Interviewer: The target is a bacterial universal stress protein, with this sequence: MNGTYYQHILAAIDLSEDNRKVIEKAVDRARSNGAKLSVIHVDVDLKDLYTEMIDIDIDNVQDQVIAEAKEKLETFLASVDYPIEKKLVICGDLSERVNQAVKDYQIDLLVCGHRQSFWSLLTSSARQLMNTVPCDLLVVPLQK

The starting design is a minibinder of 84 residues: SFYRDFLSEEEFEELKEFYEELVGSGKYSERKIAFKLFIKVAMMMGRVSVLKNPELMKELFKERKKFKTVEDYIEFLVELINSN

Backbone model:
Amino acid sequence: MNGTYYQHILAAIDLSEDNRKVIEKAVDRARSNGAKLSVIHVDVDLKDLYTEMIDIDIDNVQDQVIAEAKEKLETFLASVDYPIEKKLVICGDLSERVNQAVKDYQIDLLVCGHRQSFWSLLTSSARQLMNTVPCDLLVVPLQK
Amino acid sequence: SFYRDFLSEEEFEELKEFYEELVGSGKYSERKIAFKLFIKVAMMMGRVSVLKNPELMKELFKERKKFKTVEDYIEFLVELINSN
Repeated sequence: MNGTYYQHILAAIDLSEDNRKVIEKAVDRARSNGAKLSVIHVDVDLKDLYTEMIDIDIDNVQDQVIAEAKEKLETFLASVDYPIEKKLVICGDLSERVNQAVKDYQIDLLVCGHRQSFWSLLTSSARQLMNTVPCDLLVVPLQK
Repeated sequence: SFYRDFLSEEEFEELKEFYEELVGSGKYSERKIAFKLFIKVAMMMGRVSVLKNPELMKELFKERKKFKTVEDYIEFLVELINSN
């Protein structure tokens, strides 16, 4: 009784400790489906934060931010007992980068976290992703 | 004195020379010089993640005029970076 099995699952995480729940959920789904599992972290693009300083070359600093994020991701994944197909650390817009990865790697399930407001309102980033992702989405509630 | 917990004397002198070169070049506004100095201090302290918080830039520019020497300004930057 298996009408649909996922083939490639992508977990999108922000490297906070509560996102271990996102990884755990993604691993559980991958294992139960015999799916490939990939992980993506989208970090801020410093040029987007400092638009009035666009003529200052901050690429060296951006590279160091990405290198630190890659190191944190390796530490974050050290305890994961499941093969990871792709480990992506990218800067830019969350929905753009995630949606591109979904297309590039034929992802059929995206797993991400959501920090609920007092009234369970979605953040603008999560709302934009839910409106655009071209695959099934599993949202893991975080905090509380 | 406070900077000594985070920067060597050689690093501190390097920052002063860097600032002086930027001012002397005449190529950059005070805002851009302050931003470039902030980046270099954050890199020396191994804390580039503070750049993900743009609110610090408002404080950095607001406080620049209060310091008479570059040494005092560098100490302010070290404290700001360390606190965030």

Designer: All structures and binding outcomes here are computed predictions, not experimental measurements.

Interviewer: The first trial is P54I, in helix 5 of the binder. How does it fare?

Designer: It ranks worse than the start, which stays as the incumbent, the best design so far. Binder Pro54 rests against Leu49 and Tyr50 of the target, and isoleucine reaches the same residues, so the contacts don't explain the drop. Proline's rigid ring may help set the local backbone shape.

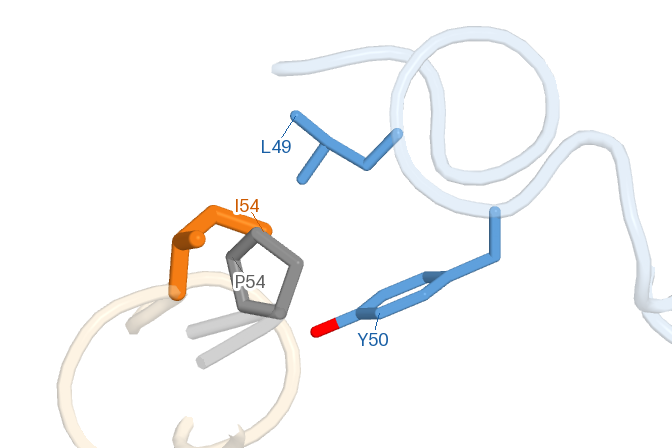
P54I is shown beside target Leu49 and Tyr50, with the old side chain in gray, the new one in orange and target residues in blue. Dashes in these pictures mark polar contacts in a single prediction; the discussion ignores those that don't recur across predictions.

Interviewer: What happens with K32G, in helix 3?

Designer: The modelled interface deteriorates. Binder Lys32 lays its hydrocarbon stem against target Met53 and Ile56, while its charged tip forms a salt bridge with Asp55 in the same loop. The glycine variant has no reliable pose, so its contacts are unknown. Glycine has no side chain for either job, though, and tends to loosen helices.

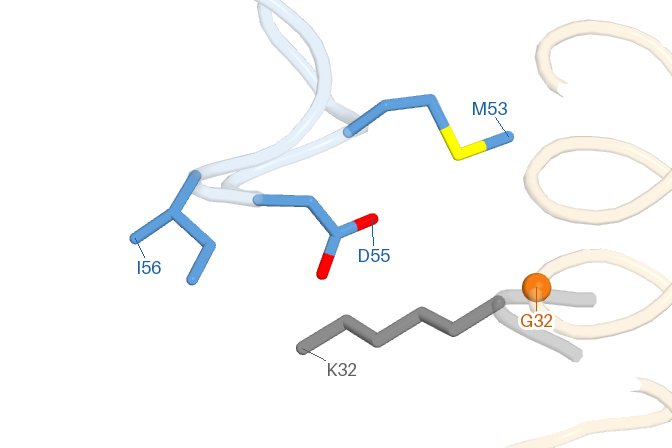
K32G is shown with target Met53, Asp55 and Ile56.

Interviewer: And K52V, in helix 4?

Designer: That ranks far worse. Binder Lys52 lies against target Asp43 and Val44 and pairs its positive charge with the aspartate. The valine variant cannot be placed with confidence, so I can only infer that a short, uncharged side chain is a poor substitute for that pairing.

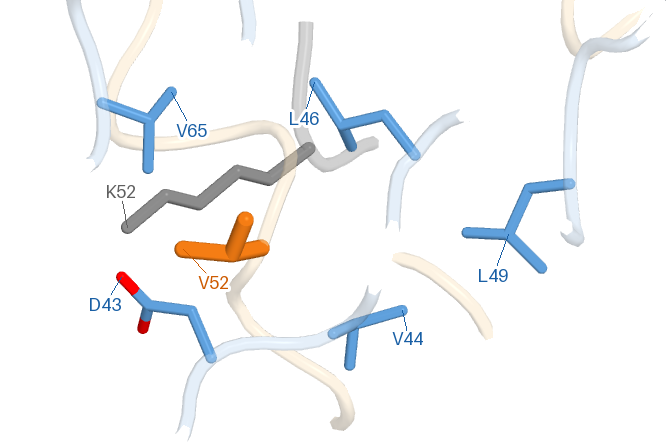
K52V appears among target Asp43, Val44, Leu46, Leu49 and Val65.

Interviewer: E59K reverses a charge in helix 5. What is the result?

Designer: It ranks far better and becomes the incumbent. Neither glutamate nor lysine at binder position 59 makes a lasting contact with the target. Elsewhere, binder Lys52 gains packing against target Val65, while binder Leu51 loses it with target Val61. Those shifts don't readily explain so large a gain. An effect on overall charge or on the binder's own fold is possible.

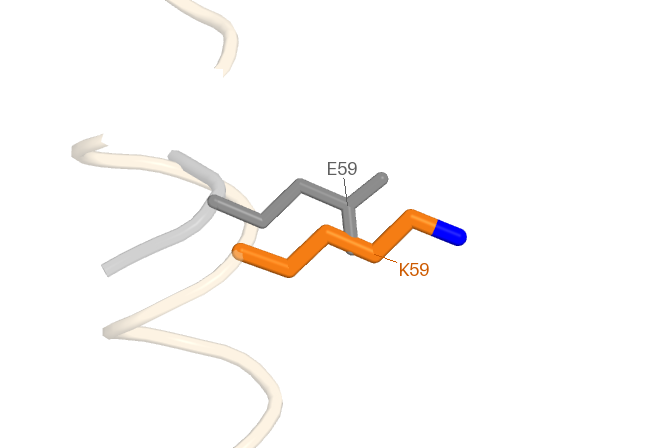
E59K is shown with no target residue near enough to draw.

Interviewer: With Lys59 carried forward, what does R31K do in helix 3?

Designer: It is predicted to destabilize the complex. Binder Arg31 forms a salt bridge with target Glu52, whereas lysine finds no steady partner. Its neighbour Lys32 also loses its packing against target Met53 and Ile56. The charge is unchanged, which suggests that arginine's longer reach or broad, flat tip matters.

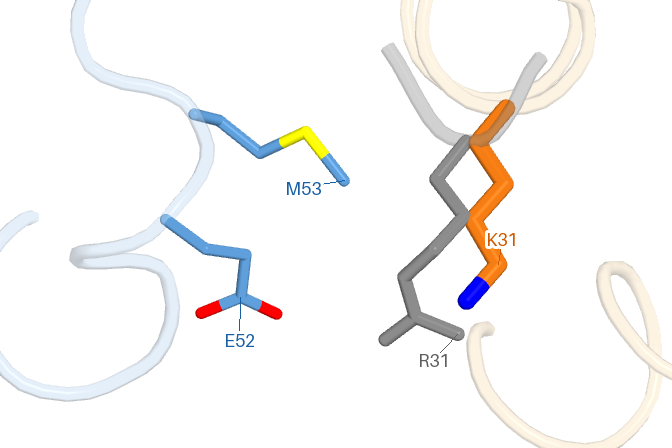
R31K is shown near target Glu52 and Met53.

Interviewer: How does K32N compare with the incumbent?

Designer: The modelled interface deteriorates sharply. Asparagine only grazes target Met53 and Asp55, giving up lysine's salt bridge and its packing against Met53 and Ile56. The bridge from binder Arg31 to target Glu52 also goes, as does the packing of binder Met43 and Leu51 against target Val61 and Leu46, respectively. Taken with the glycine result, this suggests the target loop favors a long, positive side chain here.

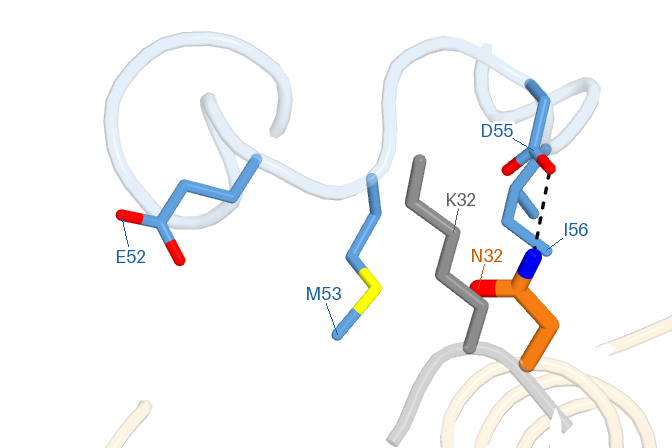
K32N appears with target Glu52, Met53, Asp55 and Ile56.

Interviewer: What about V48P, in helix 4?

Designer: The modelled interface improves, and the substitution joins E59K in the incumbent. Binder Val48 sits against Val61, Gln64 and Val65 on a target helix, while proline sits against Gln64 and Glu68. Binder Met43 now reaches target Gln64 too, and binder Ser49 gains a hydrogen bond to target Glu68. Proline often disrupts helices but is well tolerated near their start, as here, where it may hold the backbone in a shape that suits these contacts.

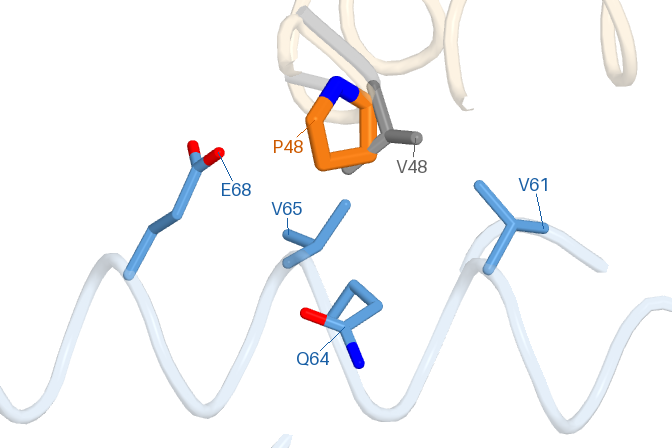
V48P is shown alongside target Val61, Gln64, Val65 and Glu68.

Interviewer: On that background, how does K52Y do?

Designer: It ranks far worse. The binder's lysine forms a salt bridge with target Asp43 and touches Val44 and Val65. Tyrosine lies against all of these, adds target Leu46 and Leu49, and hydrogen bonds to the Val44 backbone, but the salt bridge is gone. Among other shifts, binder Lys36 gains a bridge to target Asp55, while binder Lys32 and Phe35 lose target Ile56 and Ile58, respectively. Valine and tyrosine both remove the charge, so I infer that it matters more here than added packing.

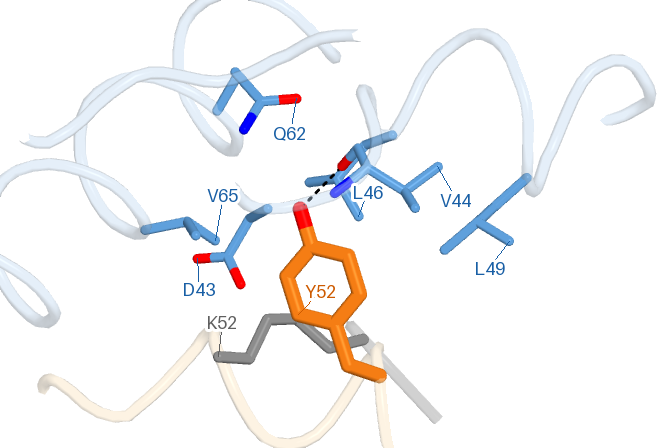
K52Y appears among target Asp43, Val44, Leu46, Leu49, Gln62 and Val65.

Interviewer: What is the outcome for M57W, in helix 5?

Designer: It is predicted to destabilize the complex greatly. Binder Met57 touches target Tyr50, and tryptophan extends to Met53 as well. However, binder Lys32 loses its packing against Met53, and both it and binder Phe35 pick up target Glu52. Phe35 also loses target Ile58, and binder Leu51 loses target Leu46. The bulky ring may disturb a fit that flexible methionine allows.

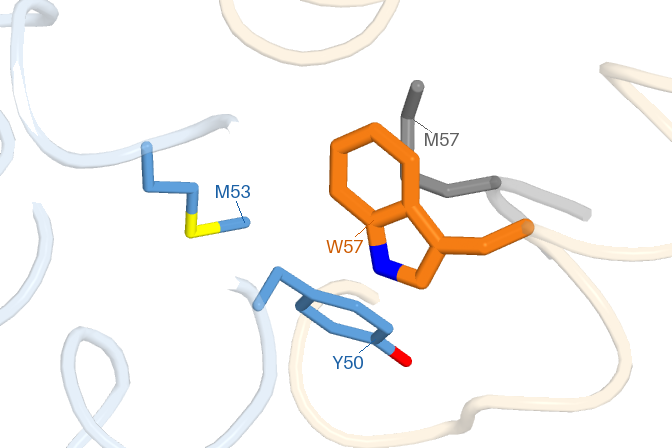
M57W is shown with target Tyr50 and Met53.

Interviewer: Back in helix 3, what does F35V do?

Designer: The modelled interface deteriorates badly. Binder Phe35 spans a hydrophobic patch formed by target loop residues Tyr50, Met53, Ile56 and Ile58. Valine keeps only Tyr50 and Met53, and binder Lys32, Leu51 and Pro54 each lose some packing too. Valine is hydrophobic, but probably too small to cover the patch.

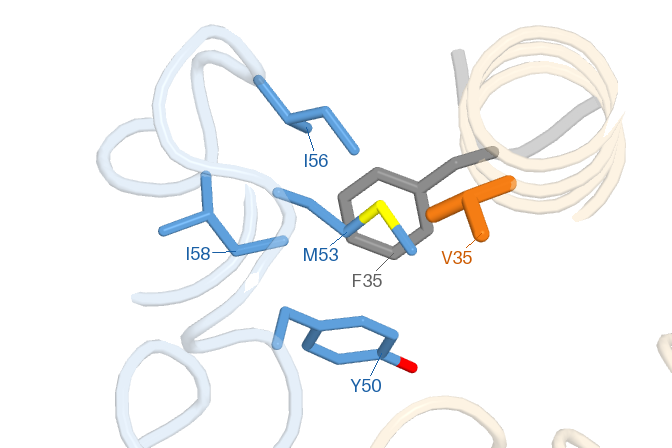
F35V appears beside target Tyr50, Met53, Ile56 and Ile58.

Interviewer: And F35L at the same position?

Designer: It also ranks far worse than the incumbent. Leucine retains target Met53 and Ile56 and picks up Glu52, but loses Tyr50 and Ile58. Binder Pro48 gains target Val65, while binder Lys32 and Pro54 lose target Met53 and Leu49, respectively. Even a larger aliphatic side chain seems unable to match the reach of the flat ring.

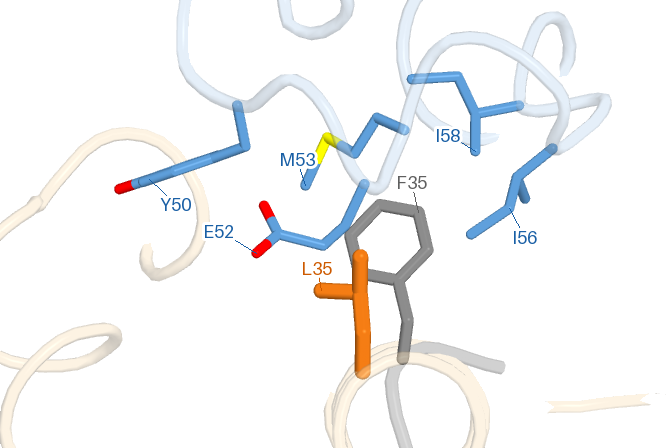
F35L is shown with target Tyr50, Glu52, Met53, Ile56 and Ile58.

Interviewer: How does the R31V trial turn out?

Designer: The substitution is predicted to destabilize the complex strongly. In this incumbent, binder Arg31 leans against target Met53 instead of pairing with Glu52. Valine hardly reaches Met53, and binder Lys32 loses its packing there. Both replacements for Arg31 disturb Lys32, so arginine may help keep this stretch of helix seated against the target loop.

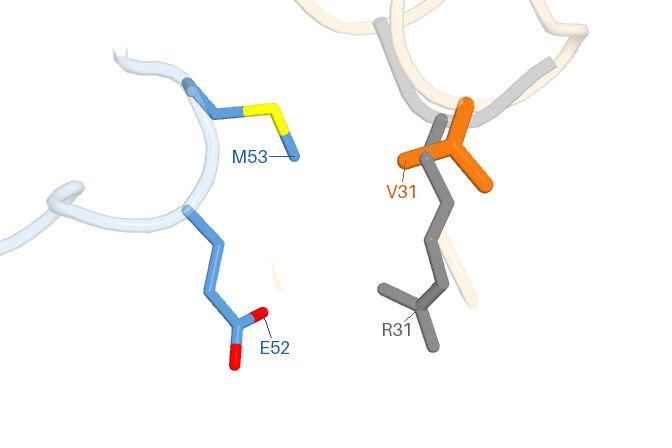
R31V appears near target Glu52 and Met53.

Interviewer: F35Y adds a hydroxyl to the ring. What follows?

Designer: The design ranks far worse. Tyrosine keeps target Tyr50 and Met53 but trades Ile56 and Ile58 for Glu52, and binder Lys32 again loses Met53. The hydroxyl may be costly to bury, drawing the ring toward more polar surroundings. Valine, leucine and tyrosine all lose Ile58, which suggests that covering the whole patch is what sets phenylalanine apart.

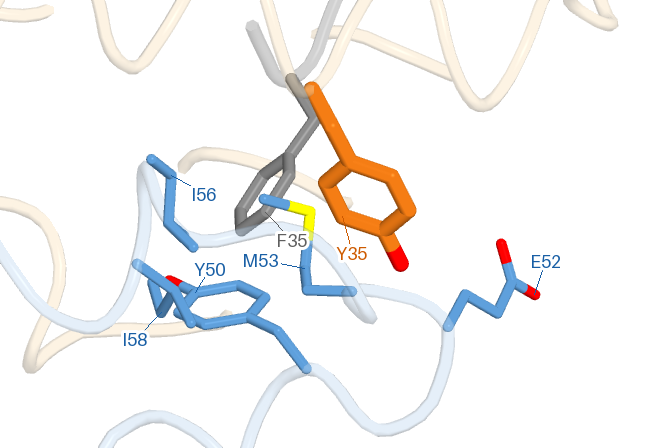
F35Y is shown among target Tyr50, Glu52, Met53, Ile56 and Ile58.

Interviewer: What about K36I, one residue along helix 3?

Designer: It ranks about the same, so the incumbent stays. Binder Lys36 rests against target Ile56, and so does isoleucine. The contact appears to need only a hydrocarbon surface, which either side chain supplies.

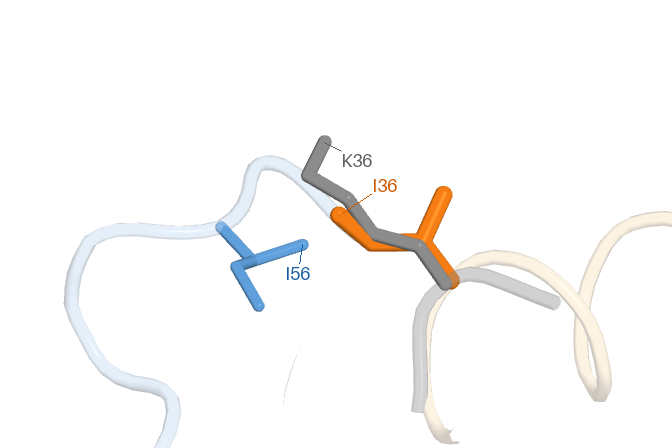
K36I appears next to target Ile56.

Interviewer: G46K lies in the binder loop between helices 3 and 4. What does it do?

Designer: The modelled interface is essentially unchanged, and glycine is kept. Both residues only brush target Glu68. Lysine forms no salt bridge with it, so an opposite charge in the vicinity does not guarantee a pairing.

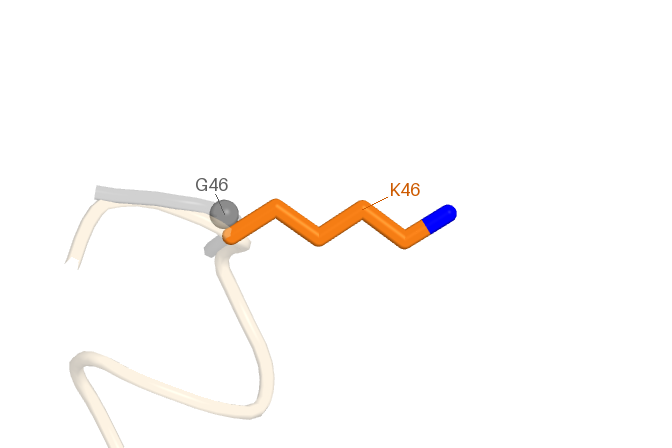
G46K is shown with no target residue close enough to include.

Interviewer: And G46N?

Designer: It ranks about level with the incumbent and is not carried forward. Asparagine, like glycine, makes only glancing contact with target Glu68. Binder Lys32 loses its packing against target Met53 at no evident cost, a reason not to blame that loss alone in other trials.

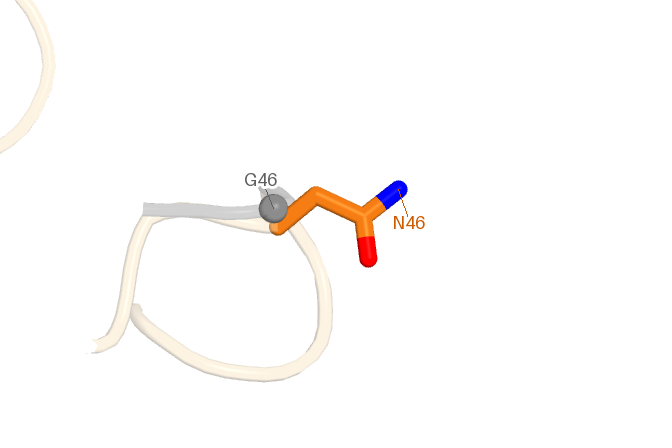
G46N appears without target residues, as none lies near enough to draw.

Interviewer: Which design is best overall?

Designer: The one carrying E59K/V48P. It ranks far better than the start, and its interface is predicted with confidence. Its sequence is: SFYRDFLSEEEFEELKEFYEELVGSGKYSERKIAFKLFIKVAMMMGRPSVLKNPELMKKLFKERKKFKTVEDYIEFLVELINSN

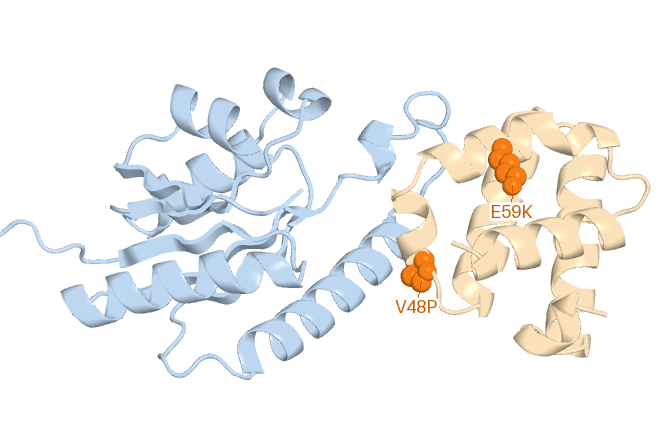
The whole final complex is shown with the target in pale blue, the binder in pale orange and the E59K/V48P side chains as orange spheres.

Interviewer: What does this target want from a binder?

Designer: The predictions favor a closely fitted hydrophobic centre flanked by salt bridges. Binder position 35 calls for phenylalanine, covering target Tyr50, Met53, Ile56 and Ile58. Long, positive side chains suit binder positions 32 and 52, where lysines pair with target Asp55 and Asp43, respectively, and arginine is preferred at binder position 31. Around target Tyr50, the predictions favor the binder's compact Pro54 and flexible Met57. Binder Leu51 adds packing and a backbone hydrogen bond there, though no trial varies it.

Along the target helix, proline is preferred to valine at binder position 48, with binder Ser49 hydrogen bonding to target Glu68 and binder Ile39 and Met43 resting against target Val61. Lysine is strongly favored over glutamate at binder position 59, despite having no steady target contact. Binder positions 36 and 46 tolerate the substitutions tried.

The predictions argue against removing the charge at binder position 32 or 52, shortening the side chain at 31, putting a bulky ring at 57, or making position 35 smaller or more polar. Extra contacts at one position are not favored when they come at the cost of a salt bridge or the surrounding fit.